# Mutating a nanobody against a VOC family protein

Target, a VOC family protein from Bacteria candidate phyla: MYKSFGIHVKVKNIEKSYTFYKKLGFREIFAYGKKSFLTKLEKKTPKVDEKYNGVTFQLGDTKFEIADGHLAVKPETFKKKILSSKISAMIFVESVEDILKICKKNSIKVSVPIKEYHWGTKELVLKDPDGFVLVFIENI

Starting nanobody (VHH): QVQLQESGGGLVQPGGSLRLSCAASGTDVSINVMGWYRQAPGKERELVASIYGRSRINYAESVEGRFTISRDNVKNTLYLQMNSLKPEDTAMYYCRDFNRDSWGQGTQVTVSS

The target site combined hydrophobic strand residues (Ile29, Phe30, Tyr32, Val48), a loop proline (Pro46) and a polar, largely basic rim (Arg27, Lys47, Gln58, Lys63). All three nanobody CDRs touched it. Numbering runs sequentially along each chain rather than by an antibody scheme.

Every structure and outcome here was predicted by computer, with no experimental check. Each candidate was made from, and compared with, the best design so far, called the template.

## I31V and N99V

Predicted binding was weaker with I31V and N99V. In the template, CDR1 Ile31 lay against target Lys3 and made a backbone hydrogen bond to Lys63. CDR3 Asn99 hydrogen-bonded to target Gln58 and, through backbone, to Arg27, while touching Ile29. Valine has no polar side chain to offer Gln58, but the candidate could not be placed reliably, and either mutation might have been responsible.

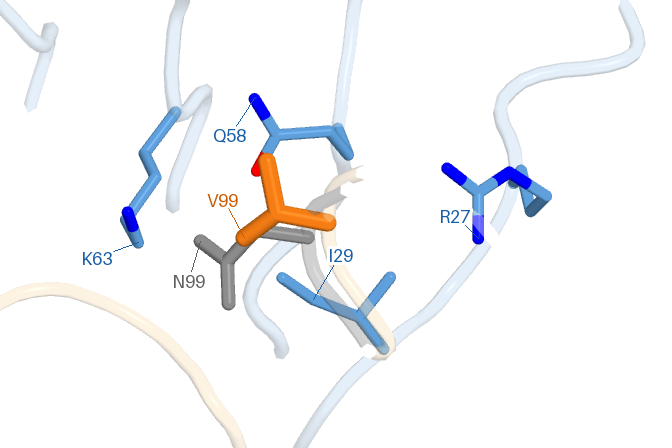
N99V near target Arg27, Ile29, Gln58 and Lys63, with the old side chain gray, the new one orange and target residues blue. In every panel, a dashed line is a polar contact in that particular model; a bond that most other predictions lack is treated as absent in the text.

## Y52I and N58E

Combining Y52I with N58E was expected to reduce affinity. In CDR2, Tyr52 had rested on target Phe30 and Asn58 on target Lys47. Glutamate beside a lysine looks attractive, but no dependable pose emerged to show a salt bridge. Losing the aromatic ring at 52 may have outweighed any benefit.

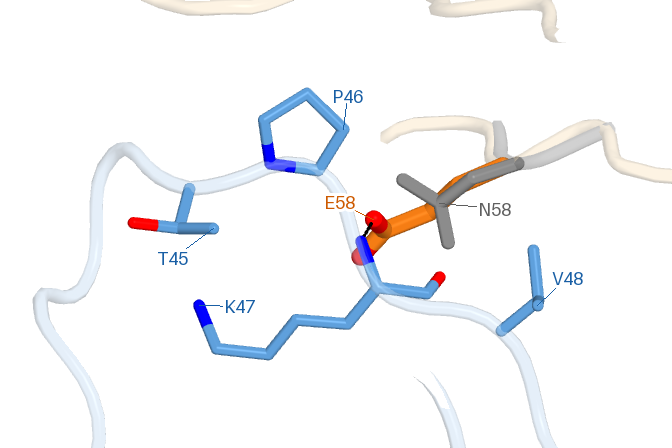
N58E beside target Thr45, Pro46, Lys47 and Val48.

## V33I

V33I alone was predicted to weaken binding. CDR1 Val33 had nestled among target Ile29, Phe30 and Pro46. Isoleucine is similarly hydrophobic but one carbon larger, so the space may already have been full, though the modelled complex was too uncertain to show a clash.

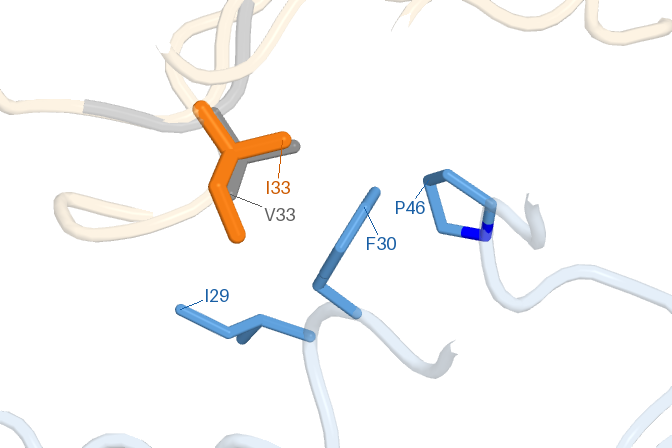
V33I with target Ile29, Phe30 and Pro46.

## Y52Q and N99R

With Y52Q and N99R, predicted binding was far weaker, and no reliable pose was found. Glutamine removed the binder ring that had met target Phe30. Arginine put a long, positive side chain where the small, neutral Asn99 had sat near target Arg27. Both are plausible liabilities.

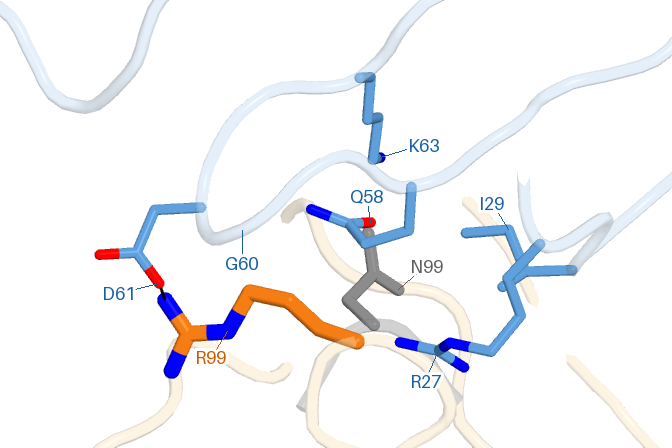
N99R amid target Arg27, Ile29, Gln58, Gly60, Asp61 and Lys63.

## F98Y

F98Y left predicted binding about the same, so the template stayed. Like Phe98, the CDR3 tyrosine covered target Ile29 and Pro46 and kept a backbone hydrogen bond to Arg27. The added hydroxyl found no new partner, and framework Leu47 lost its contact with target Pro46 at no evident net cost.

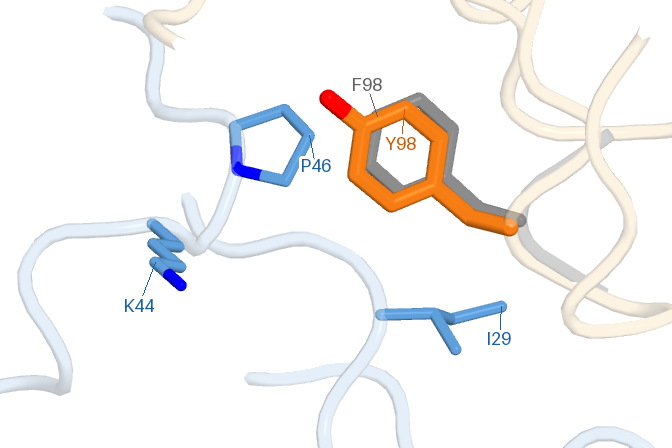
F98Y next to target Ile29, Lys44 and Pro46.

## S30R and N99M

The pair S30R and N99M was expected to reduce affinity sharply. CDR1 Ser30 had only grazed target Lys3, and an arginine there could be repelled. Methionine at 99 gave up the amide suited to target Gln58. With no trustworthy pose, both explanations remained inferences.

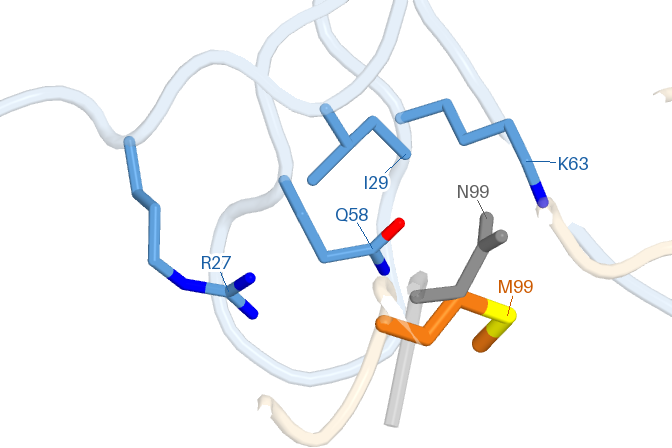
N99M near target Arg27, Ile29, Gln58 and Lys63.

## R56N and F98L

Predicted affinity was essentially unchanged by R56N with F98L, and neither was adopted here. CDR2 Arg56 had touched target Phe30, Tyr32 and Val48, and the shorter asparagine kept all but Tyr32. Binder Leu98 reproduced the phenylalanine's contacts, suggesting that this position needed hydrophobic bulk more than a ring.

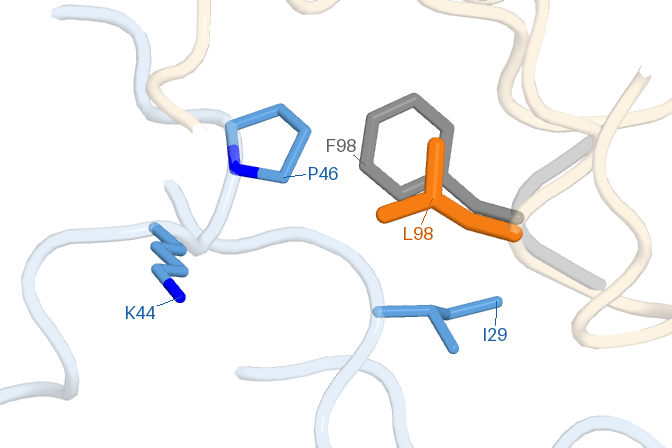
F98L with target Ile29, Lys44 and Pro46.

## I57V and R100K

I57V and R100K made no appreciable difference to predicted binding, and the template was retained. CDR2 residue 57 only brushed target Val48 before and after. CDR3 Lys100 formed a salt bridge with target Asp61, which Arg100 had scarcely reached. Salt bridges at the edge of an interface often yield little, because water competes for both charges.

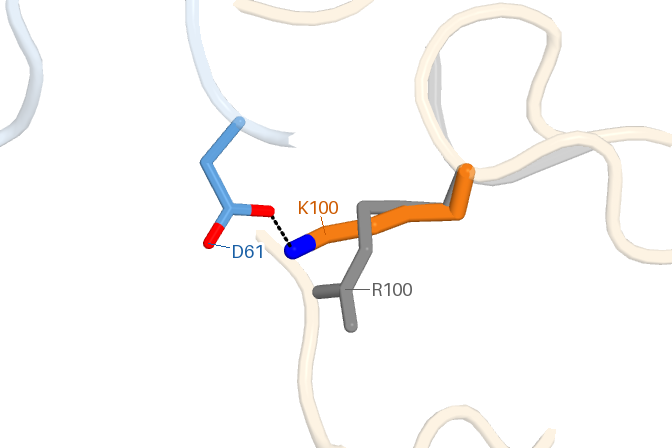
R100K and target Asp61.

## N99M and D101N

Together, N99M and D101N were predicted to weaken binding greatly, and the complex could not be modelled with confidence. Besides removing the binder's Asn99 amide, they neutralized CDR3 Asp101, which had lain against the positive target Arg27. Every candidate replacing Asn99 had now fared worse, pointing to its importance, although each also carried another mutation.

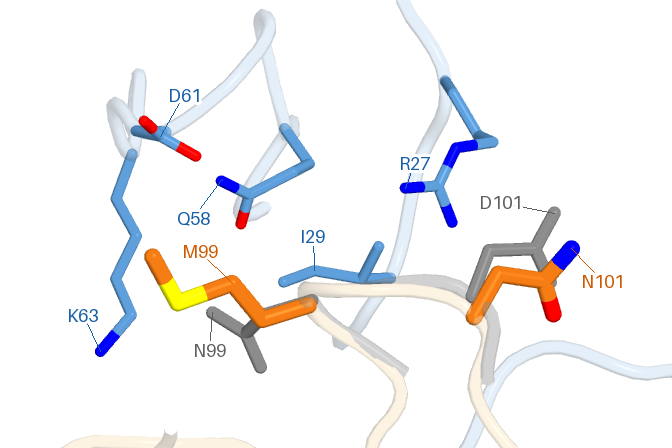
N99M and D101N near target Arg27, Ile29, Gln58, Asp61 and Lys63.

## N58P and F98L

Predicted binding was stronger with N58P and F98L, and this candidate became the template. Binder Asn58 had met only target Lys47, whereas proline also reached Phe30, Pro46 and Val48. Its compact, nonpolar ring apparently suited that hydrophobic surface. Binder Leu98 kept the contacts of Phe98, and Tyr52 gained one with target Lys63. The proline was the likelier contributor, since F98L had appeared in a neutral pair, but it was never tested alone.

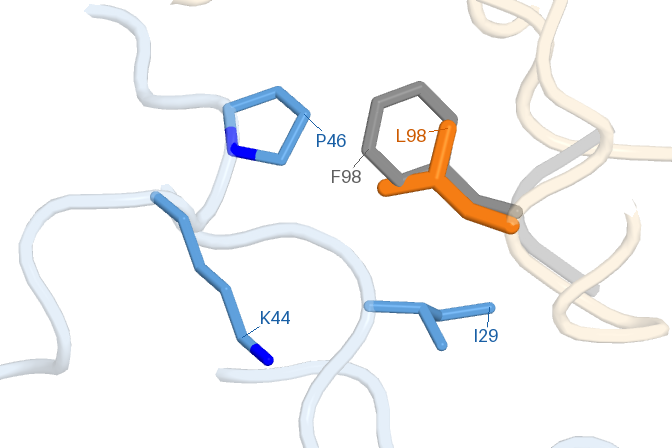
F98L beside target Ile29, Lys44 and Pro46.

## R54P

R54P was expected to enhance affinity and was carried forward. Neither residue at this CDR2 position touched the target consistently, so contacts did not explain the gain. Proline may have stiffened the loop in a useful shape, or shedding a positive charge may have helped near a basic site.

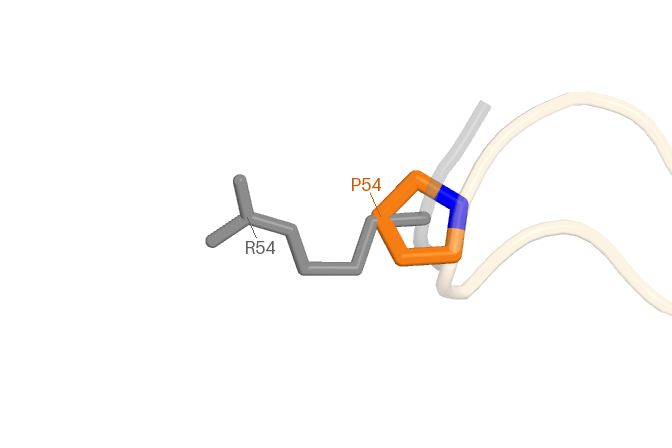
R54P, with no target residue close enough to draw.

## S30L and R56G

S30L with R56G made predicted binding much weaker. Binder Ser30 had been marginal to the interface, while Arg56 lay across target Phe30 and Tyr32 in this template. Asparagine had seemed tolerable at 56, but glycine removes the side chain entirely and can loosen a loop. No credible pose resulted, and the leucine could also have been at fault.

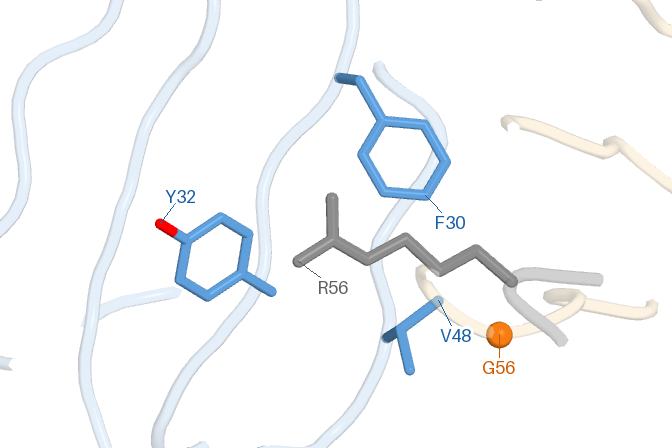
R56G with target Phe30, Tyr32 and Val48.

## V33I with Pro54 and Pro58 in place

On the updated template, V33I was again predicted to weaken binding. Binder Ile33 contacted target Ile29 and Phe30 just as valine did, but framework Tyr37 lost a hydrogen bond to the backbone of target Lys44. The extra carbon thus reached no new partner and may have nudged the nanobody out of position.

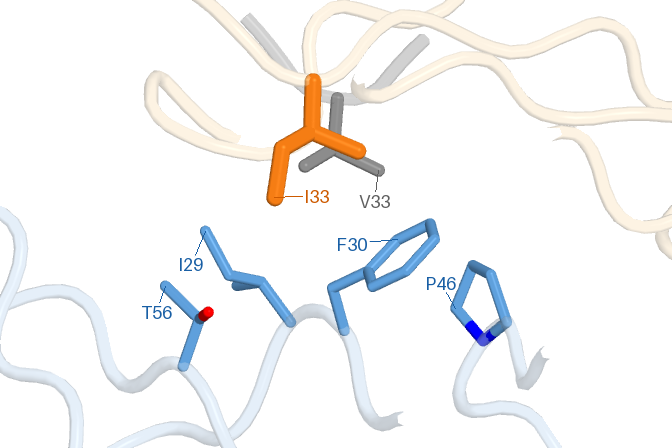
V33I near target Ile29, Phe30, Pro46 and Thr56.

## S50R and P58M

A large drop in affinity was expected from S50R with P58M. CDR2 Ser50 had sat against target Pro46, with binder Pro58 fitted to target Phe30, Pro46, Lys47 and Val48. Two long, flexible side chains may have crowded this patch, though the pose was too uncertain to tell.

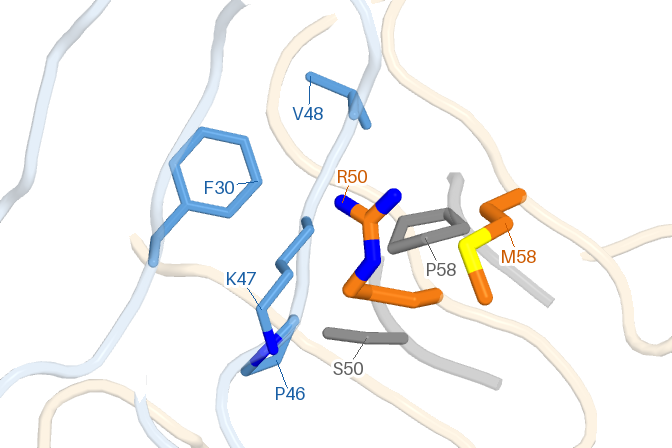
P58M and S50R with target Phe30, Pro46, Lys47 and Val48.

## Y52W and R96Y

Y52W and R96Y were predicted to strengthen binding, and both were kept. Binder Trp52 retained the tyrosine's contacts with target Phe30 and Lys63, and its broader ring also reached target Thr56. CDR3 Arg96 had held a positive charge close to target Arg27, whereas the neutral tyrosine only skimmed Arg27 and Lys44. Wider packing, reduced repulsion or both could account for the gain.

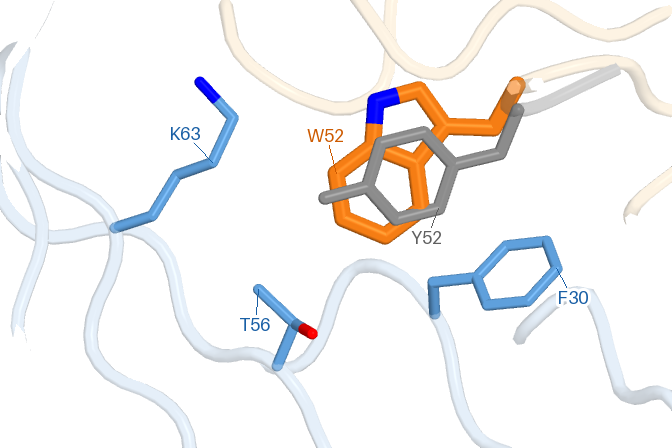
Y52W against target Phe30, Thr56 and Lys63.

## The final design

The best design carried Y52W, R54P, N58P, R96Y and F98L: QVQLQESGGGLVQPGGSLRLSCAASGTDVSINVMGWYRQAPGKERELVASIWGPSRIPYAESVEGRFTISRDNVKNTLYLQMNSLKPEDTAMYYCYDLNRDSWGQGTQVTVSS

Its predicted binding was far stronger than the starting nanobody's, and the modelled interface was of moderate confidence.

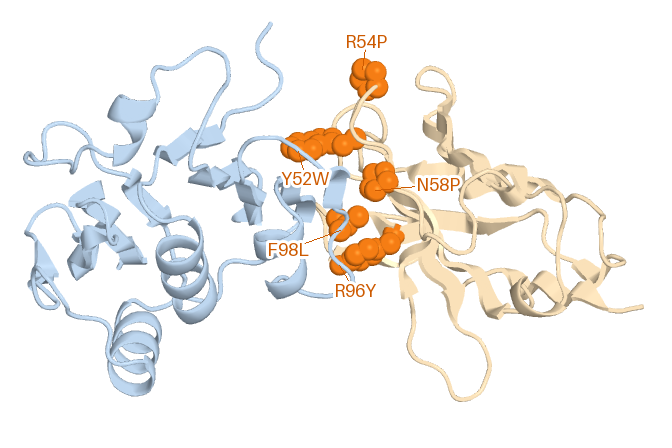
The final complex, with the target pale blue, the binder pale orange and side chains differing from the start as orange spheres.

## What this target wants from a binder

The predictions favored closely fitted cover for target Ile29, Phe30 and Pro46. On the binder, that meant valine rather than isoleucine at 33, a large aromatic at 52, a compact proline at 58 and a hydrophobic residue at 98, where leucine, phenylalanine and tyrosine all seemed acceptable. Small Ser50 and framework Leu47 also met target Pro46, while binder Arg56 added contact with target Phe30. Proline was preferred at binder position 54 despite making no steady contact.

Around the rim, the favored design kept binder Asn99 bonded to target Gln58, backbone hydrogen bonds between CDR3 and target Arg27, Asp101 beside that arginine, and Tyr37 bonded to the backbone of target Lys44.

The predictions argued against extra bulk at binder position 33. More tentatively, because the evidence came from paired mutations, they disfavored replacing Asn99, losing the ring at 52, glycine at 56, long side chains at 30, 50 or 58, and positive charge close to target Arg27.